Reviewing a minibinder against a nuclear transport factor 2 family protein

The site on this nuclear transport factor 2 family protein from Streptomycetaceae mixes small nonpolar residues with charged ones across helices, strands and a proline-rich loop. A binder has to cover the nonpolar surface while leaving the polar groups either hydrogen bonded or open to water.

Target sequence: MSHEQQRSAVEVFQRFLEASVNNDWDAVADSYAEDVVVEIPFAPPGVPVATRGREVLRARFHGAAGIRRFTGSSDVVITRSDDPEVIFAEYQLLGAAVATGKAFASRYVMRLTVRDGLIVHSRDYSNPIATAVALDRVPELLAALTNNQGSQGGQGDQG

Starting binder, 87 residues: DIDKVPAASFEKKDPKDGDLKIVYMYRYENKKGEDIVVFKLVYTDGDMKPMKFEKKEDETVKDVIEKALKEVGEDLKDFKFKPIIFI

Co-folded model of the target and the binder:
């Protein structure tokens, strides 16, 4: 019996969410396989649509800590698939913008594949418009869109 | 100002097929107090390469970026800097 096989996809997600609401970005990063691929299909311009590598994600999570801090979660619904490695998680993260103290709620759908107790692939769906409103970055989003990077989106991670 | 942002991107001005297209940079201080700079290099063919550095106190962020680009045969002057606003 190995430790990797003791954690289901649901258990891995629950630990990921707990780490997120505690702003423990190293614990969040350590939920992922070293060579993970994370996709953000609705990424706005300037945010990468795909990111490979746990250490890239770790650095990104720490960088995001300078912009917003999470305070809790709500509305968690976990849906299993026919593949025990693959689940969908719907959830809301509650937080505040660092610069202003303004409270926000961000809603997500995450499709994740867990293998050997680690996330090896995820698709992170969020609302980039709601994020821009929450963080007072609407003018920056509009500038990025009008500088013609279009609907291709950038490449990046969840906010 | 590149020394003050936790994340940035650099787009190559006129990439050819097979060239480096865009570089993403992320910075953070780890639990040991080390200043960590991580790069994600994205090529025109979709290939992605990570790189990681510890920034020393006598280096600027620009020094680290130039060092990273030199390792892959690139020059920072061929790129446009854009800070990343959304993470």
């Amino acid at each position: 019996m190995s430790h990797e096989q003791q954690r289901s996809a649901v258990e891995v997600f629950q630990r990921f969410l707990e780490a997120s609401v505690n702003n423990d970005w190293d614990a969040v990063a350590d939920s992922y396989a070293e060579d993970v691929v994370v996709e953000i299909p609705f990424a706005p311009p300037g945010v990468p649509v795909a990111t490979r590598g746990r250490e890239v994600l770790r650095a990104r999570f720490h960088g995001a800590a300078g912009i917003r801090r999470f305070t809790g979660s709500s509305d968690v619904v976990i849906t299993r698939s026919d593949d025990p490695e693959v689940i969908f998680a719907e959830y809301q993260l509650l937080g505040a913008a660092v610069a202003t103290g303004k409270a926000f709620a961000s809603r997500y759908v995450m499709r994740l594949t867990v293998r050997d107790g680690l996330i090896v692939h995820s698709r992170d769906y969020s609302n980039p418009i709601a994020t821009a409103v929450a963080l007072d970055r609407v003018p920056e989003l509009l500038a990025a869109l009008t500088n013609n990077q279009g609907s291709q989106g950038g490449q990046g991670d969840q906010g | 100002d590149i020394d003050k942002v936790p994340a940035a991107s650099f787009e190559k001005k006129d990439p050819k097929d097979g060239d480096l297209k865009i570089v993403y940079m992320y910075r953070y201080e780890n639990k040991k107090g080390e200043d960590i700079v991580v790069f994600k290099l994205v090529y025109t063919d979709g290939d992605m390469k990570p790189m990681k550095f510890e920034k020393k106190e006598d280096e600027t962020v620009k020094d680290v970026i130039e060092k990273a680009l030199k390792e892959v045969g690139e020059d920072l002057k061929d790129f446009k800097f854009k800070p990343i606003i959304f993470i």

All structures and binding changes here are computed, not measured. Substitutions always refer to the binder.

At the start, binder strand residues Y26, Y28 and V38 lie against the target helix around A59. Binder Y24 meets target P48, and binder K40 hydrogen bonds to target A50 and T51. The binder's tail, I85 to I87, reaches from target R60 and A64 to A132, R137, E140 and L141.

Introduced into the starting design, I84M produces a large gain in predicted binding and is carried forward. In the binder's tail, isoleucine only grazes target G46, and the more flexible methionine has no steady partner. The binder shifts on the target, but direct contacts do not explain the gain.

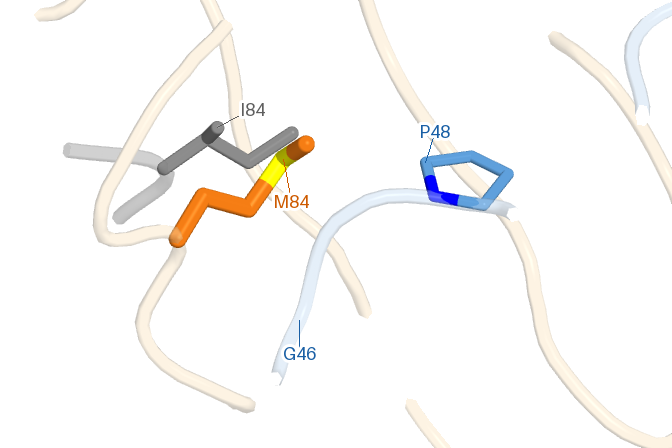
I84M is shown near target G46 and P48, with the old side chain gray, the new one orange and target residues blue. Dashes in these pictures mark polar contacts in a single prediction; the description keeps to bonds found in a majority of the models.

The predicted outcome of Y24H+I87M is a large loss against the I84M design. Beforehand, the strand tyrosine rests on target P48 and the terminal isoleucine on target R60, G63, A64 and I67. Afterwards the binder cannot be placed reliably, so neither substitution can be blamed alone.

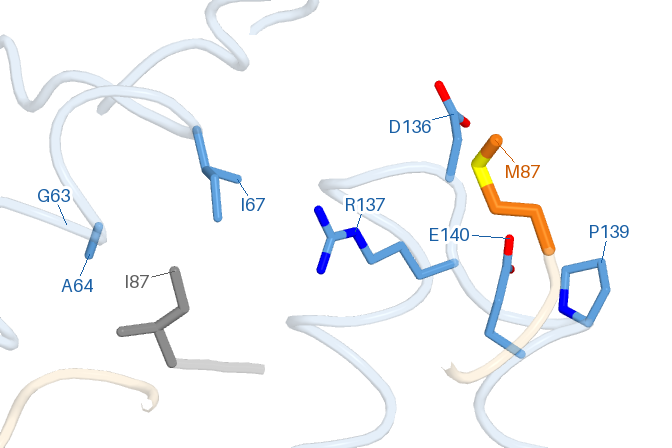
I87M is laid onto the earlier pose, with target residues including G63, A64, I67 and R137.

With F86L, the binder is expected to be much looser than the best design so far. The tail phenylalanine covers target P44, V47, T131 and A132, whereas leucine sits at G63 and I67 in a shifted pose. Binder I87 trades target A64 and I67 for T131, and binder I85 leaves target E140. The cost may come from this rearrangement of the whole tail.

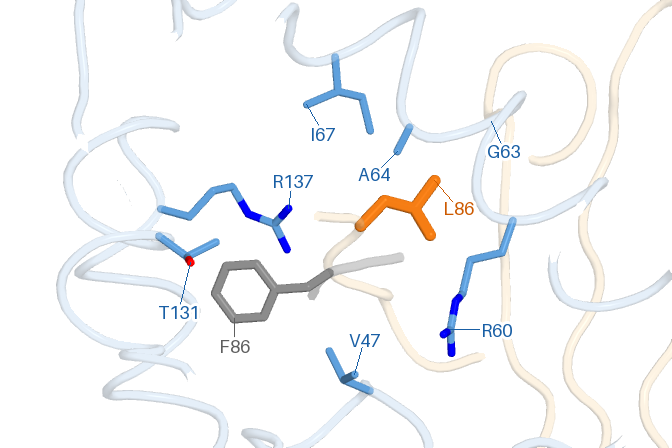
F86L is shown among target V47, R60, G63, A64, I67, T131 and R137.

The Y28F+K31E design is predicted to bind far more weakly. The strand tyrosine lies on target R58, A59 and H62, and the loop lysine brushes target D26; neither replacement holds a contact. As the pose moves, binder V38 leaves target V56 and binder K40 loses its hydrogen bond to target T51. Removing the hydroxyl or putting an acid near an aspartate could each be responsible.

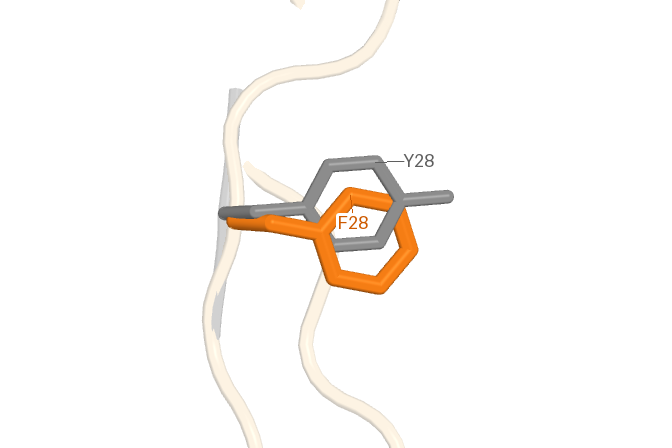
Y28F is shown with the old binder laid onto the new pose and no target residue close enough to draw.

R27Y produces a large loss in modelled binding. The strand arginine only skims target A59 and G63, yet with tyrosine there the binder finds no dependable placement. Such light contacts do not account for the loss.

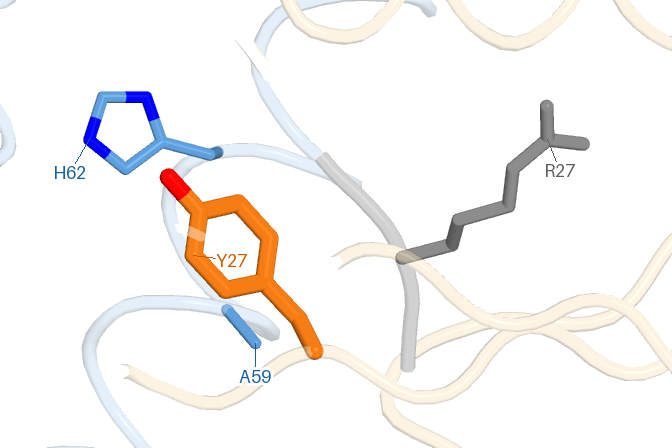
R27Y is shown beside target A59 and H62.

For Y24K, the computed outcome is a large loss. Tyrosine lies against target P48, a favorable pairing of aromatic and proline rings, while the lysine design has no trustworthy pose. A positive charge may be poorly suited to this strand position.

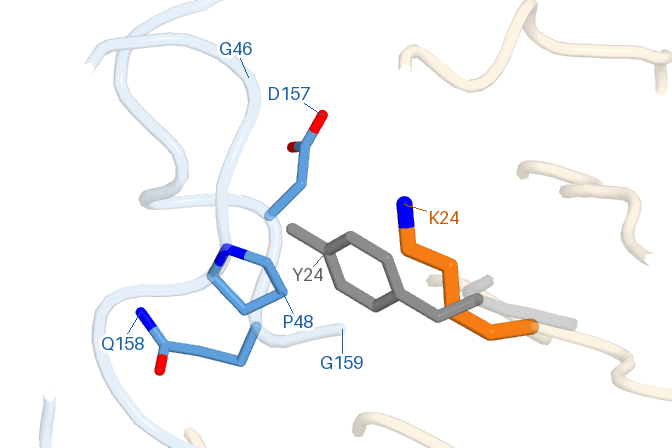
Y24K is shown with target G46, P48, D157, Q158 and G159.

Y26W+R27T is expected to loosen binding, leaving I84M alone as the best design so far. Tryptophan covers the same target V56, A59 and R60 as tyrosine, while threonine keeps only a faint contact with target G63. The larger ring gains no partners and the pose shifts, but the two strand substitutions cannot be separated.

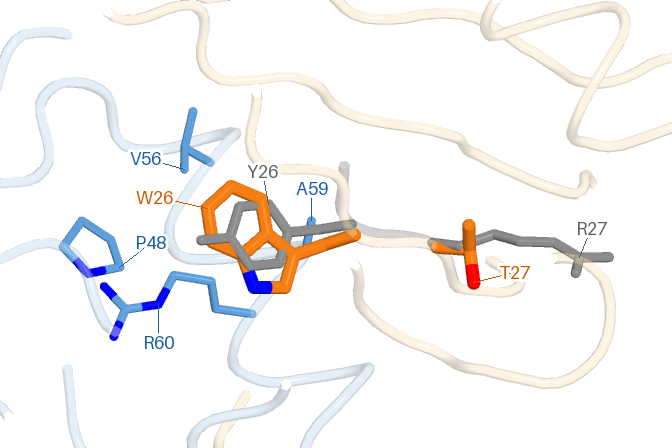
Y26W+R27T is shown with target P48, V56, A59 and R60.

The Y26F+M48L design is predicted to bind more strongly, and both substitutions are kept. Phenylalanine retains target V56, A59 and R60, suggesting that this patch does not need the hydroxyl. On another strand, leucine gives up methionine's contact with target A50. In the shifted pose, binder P50 reaches target V56 and binder F86 reaches target L141, although binder K40 loses its bond to target T51. Either substitution could supply the gain.

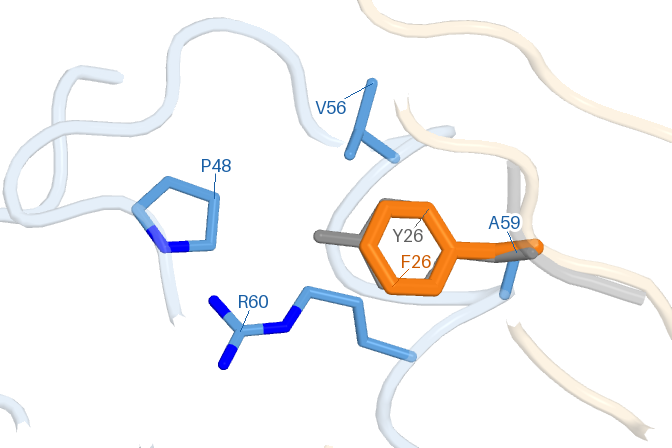
Y26F is shown with target P48, V56, A59 and R60.

Added to this new best design, Y24V+F86Q produces about no net change in predicted binding and is not kept. Valine loses target P48. Glutamine leaves a patch that includes target P44, A132 and L141, lying instead on I67 with a backbone hydrogen bond to R137. The binder moves and sheds other contacts, but its L48 settles on target A50, T51 and R52, which may offset the removal of two aromatic rings.

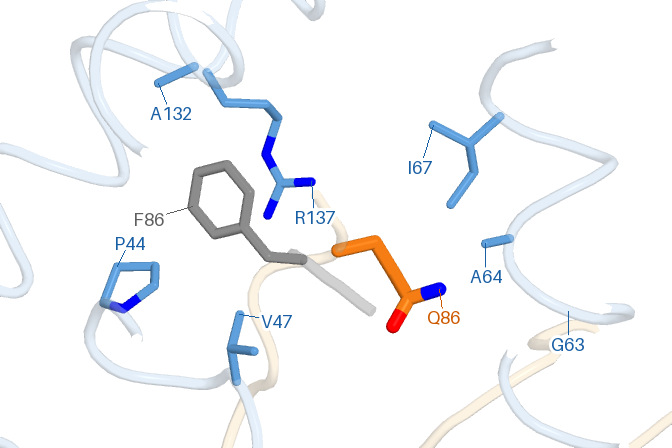
F86Q is shown among target P44, V47, G63, A64, I67, A132 and R137.

The predicted outcome of K40N is a large improvement, and it is carried forward. The strand lysine lies on target P48 and V56 and hydrogen bonds to the A50 backbone. Asparagine keeps that bond and rests on target T51. The pose shifts, bringing binder L48 onto target A50 and R52, with a backbone hydrogen bond to R52, while binder P6, P50 and I85 lose contacts. A short, neutral amide plausibly lets the binder's sheet approach this arginine-bearing target strand more comfortably.

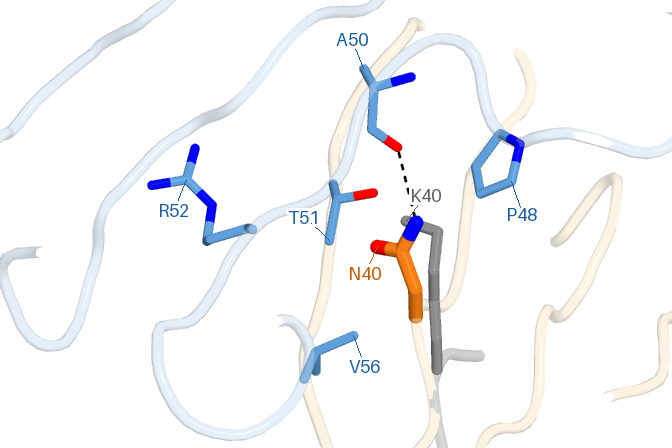
K40N is shown with target P48, A50, T51, R52 and V56.

With E11Q, the binder is expected to be on par with the best design so far, which stays unchanged. Neither side chain contacts the target steadily from this first strand, so the charge appears to matter little.

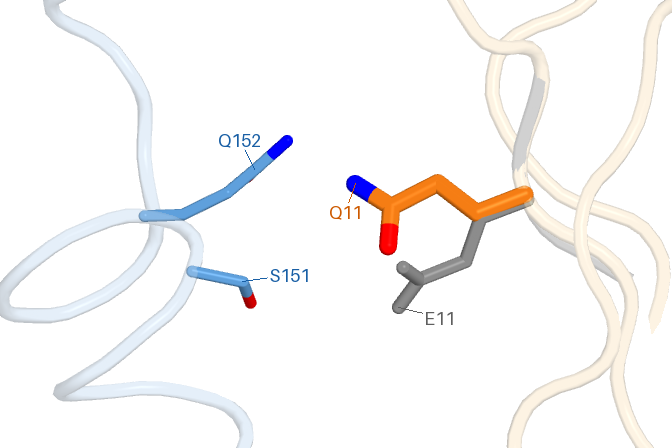
E11Q is shown with target S151 and Q152.

The P50V+F86Y design is predicted to bind far more weakly. The strand proline touches target R52 and G53, whereas valine meets V56. In this pose the tail phenylalanine lies on target G63, A64 and I67, and tyrosine keeps these and adds R60. Binder V38 and N40 also gain partners, so the contacts offer no clear explanation, and neither substitution is tested alone.

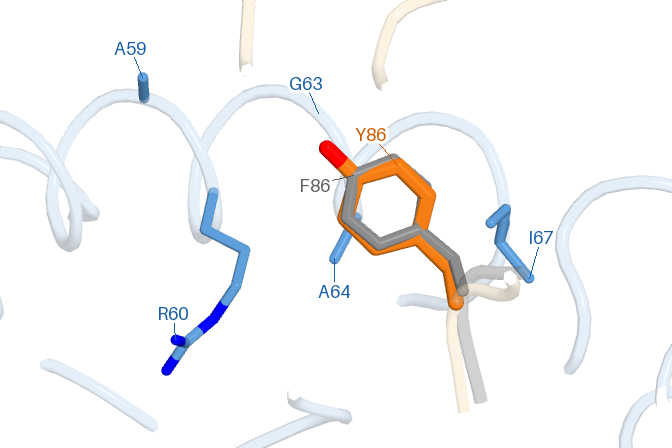
F86Y is shown with target A59, R60, G63, A64 and I67.

I87S produces essentially no change in computed binding and is not adopted. The terminal isoleucine here only grazes target P44, P128, T131 and L135, and serine lightly meets G63, A64 and I67. A side chain so loosely engaged probably has little hydrophobic burial to lose.

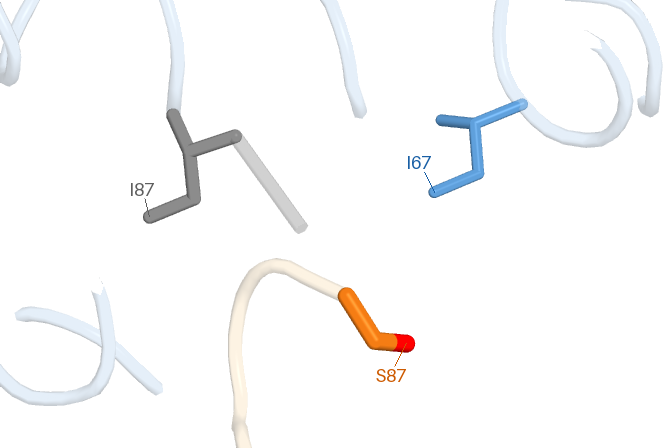
I87S is shown near target I67, with the old binder laid onto the new pose.

For V38A+I85L, the modelled outcome is an improvement, and both are kept. On the strand, alanine retains target V56 but releases A59. In the tail, isoleucine touches only target E140, while leucine adds P44 and L141 and forms a backbone-to-backbone hydrogen bond with G46. Binder N40 moves its hydrogen bond from the target's A50 backbone to that of R52, and binder K52 loses a salt bridge to target E55. Better seating of the tail is a plausible cause, though the smaller strand residue may also contribute.

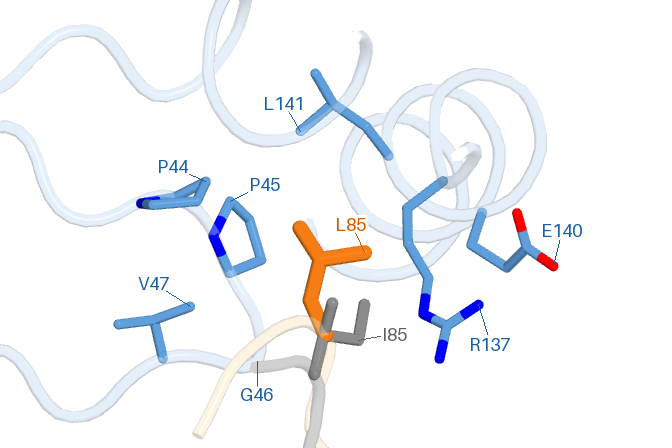
I85L is shown with target P44, P45, G46, V47, R137, E140 and L141.

The F86W+I87M design is predicted to bind about as strongly as the best design so far and is not kept. Tryptophan preserves phenylalanine's contacts with target P44, V47, P128, T131, A132 and R137 and adds L135. Methionine keeps target R60, G63 and A64, adding I67 and a backbone hydrogen bond to R60. The wider coverage brings no evident benefit.

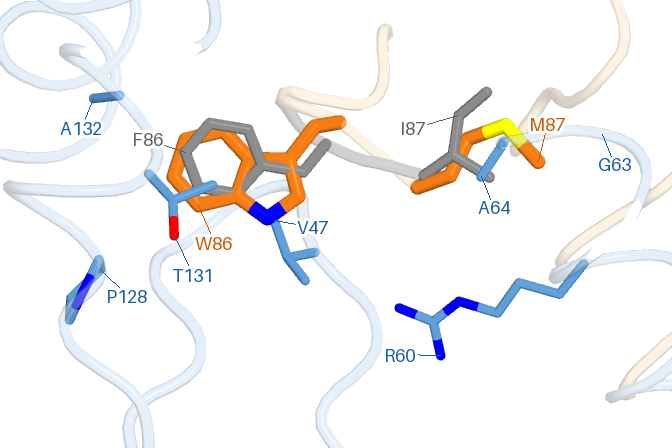
F86W+I87M is shown with target V47, R60, G63, A64, P128, T131 and A132.

The best design overall carries Y26F+V38A+K40N+M48L+I84M+I85L. It is predicted to bind far better than the start, with a confidently modelled interface.

Final sequence: DIDKVPAASFEKKDPKDGDLKIVYMFRYENKKGEDIVAFNLVYTDGDLKPMKFEKKEDETVKDVIEKALKEVGEDLKDFKFKPMLFI

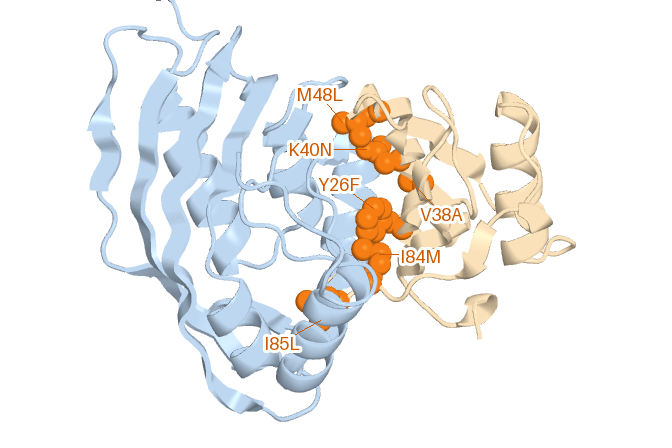
The final complex is shown with the target pale blue, the binder pale orange and side chains that differ from the start as orange spheres.

The predictions favor a binder sheet that covers the target helix from V56 to H62 with aromatic F26 and Y28 beside a small A38. At the target strand from A50 to R52, they favor a short, neutral hydrogen-bonding residue, binder N40, accompanied by L48 and P50. In the tail they favor nonpolar residues: M84 near target P48, and L85 and F86 spanning the target's P44 loop and nearby helical surface. Only I84M and K40N show their gains in isolation.

Binder positions 11 and 87 look tolerant, and losing both Y24 and F86 is tolerated in one shifted pose, so neither ring appears indispensable. The predictions argue against Y24K, R27Y and F86L individually, and against Y24H+I87M, Y28F+K31E, Y26W+R27T and P50V+F86Y as pairs. They do not reliably reward larger rings or extra contacts, and because the pose moves so readily, each substitution is best judged across the whole interface.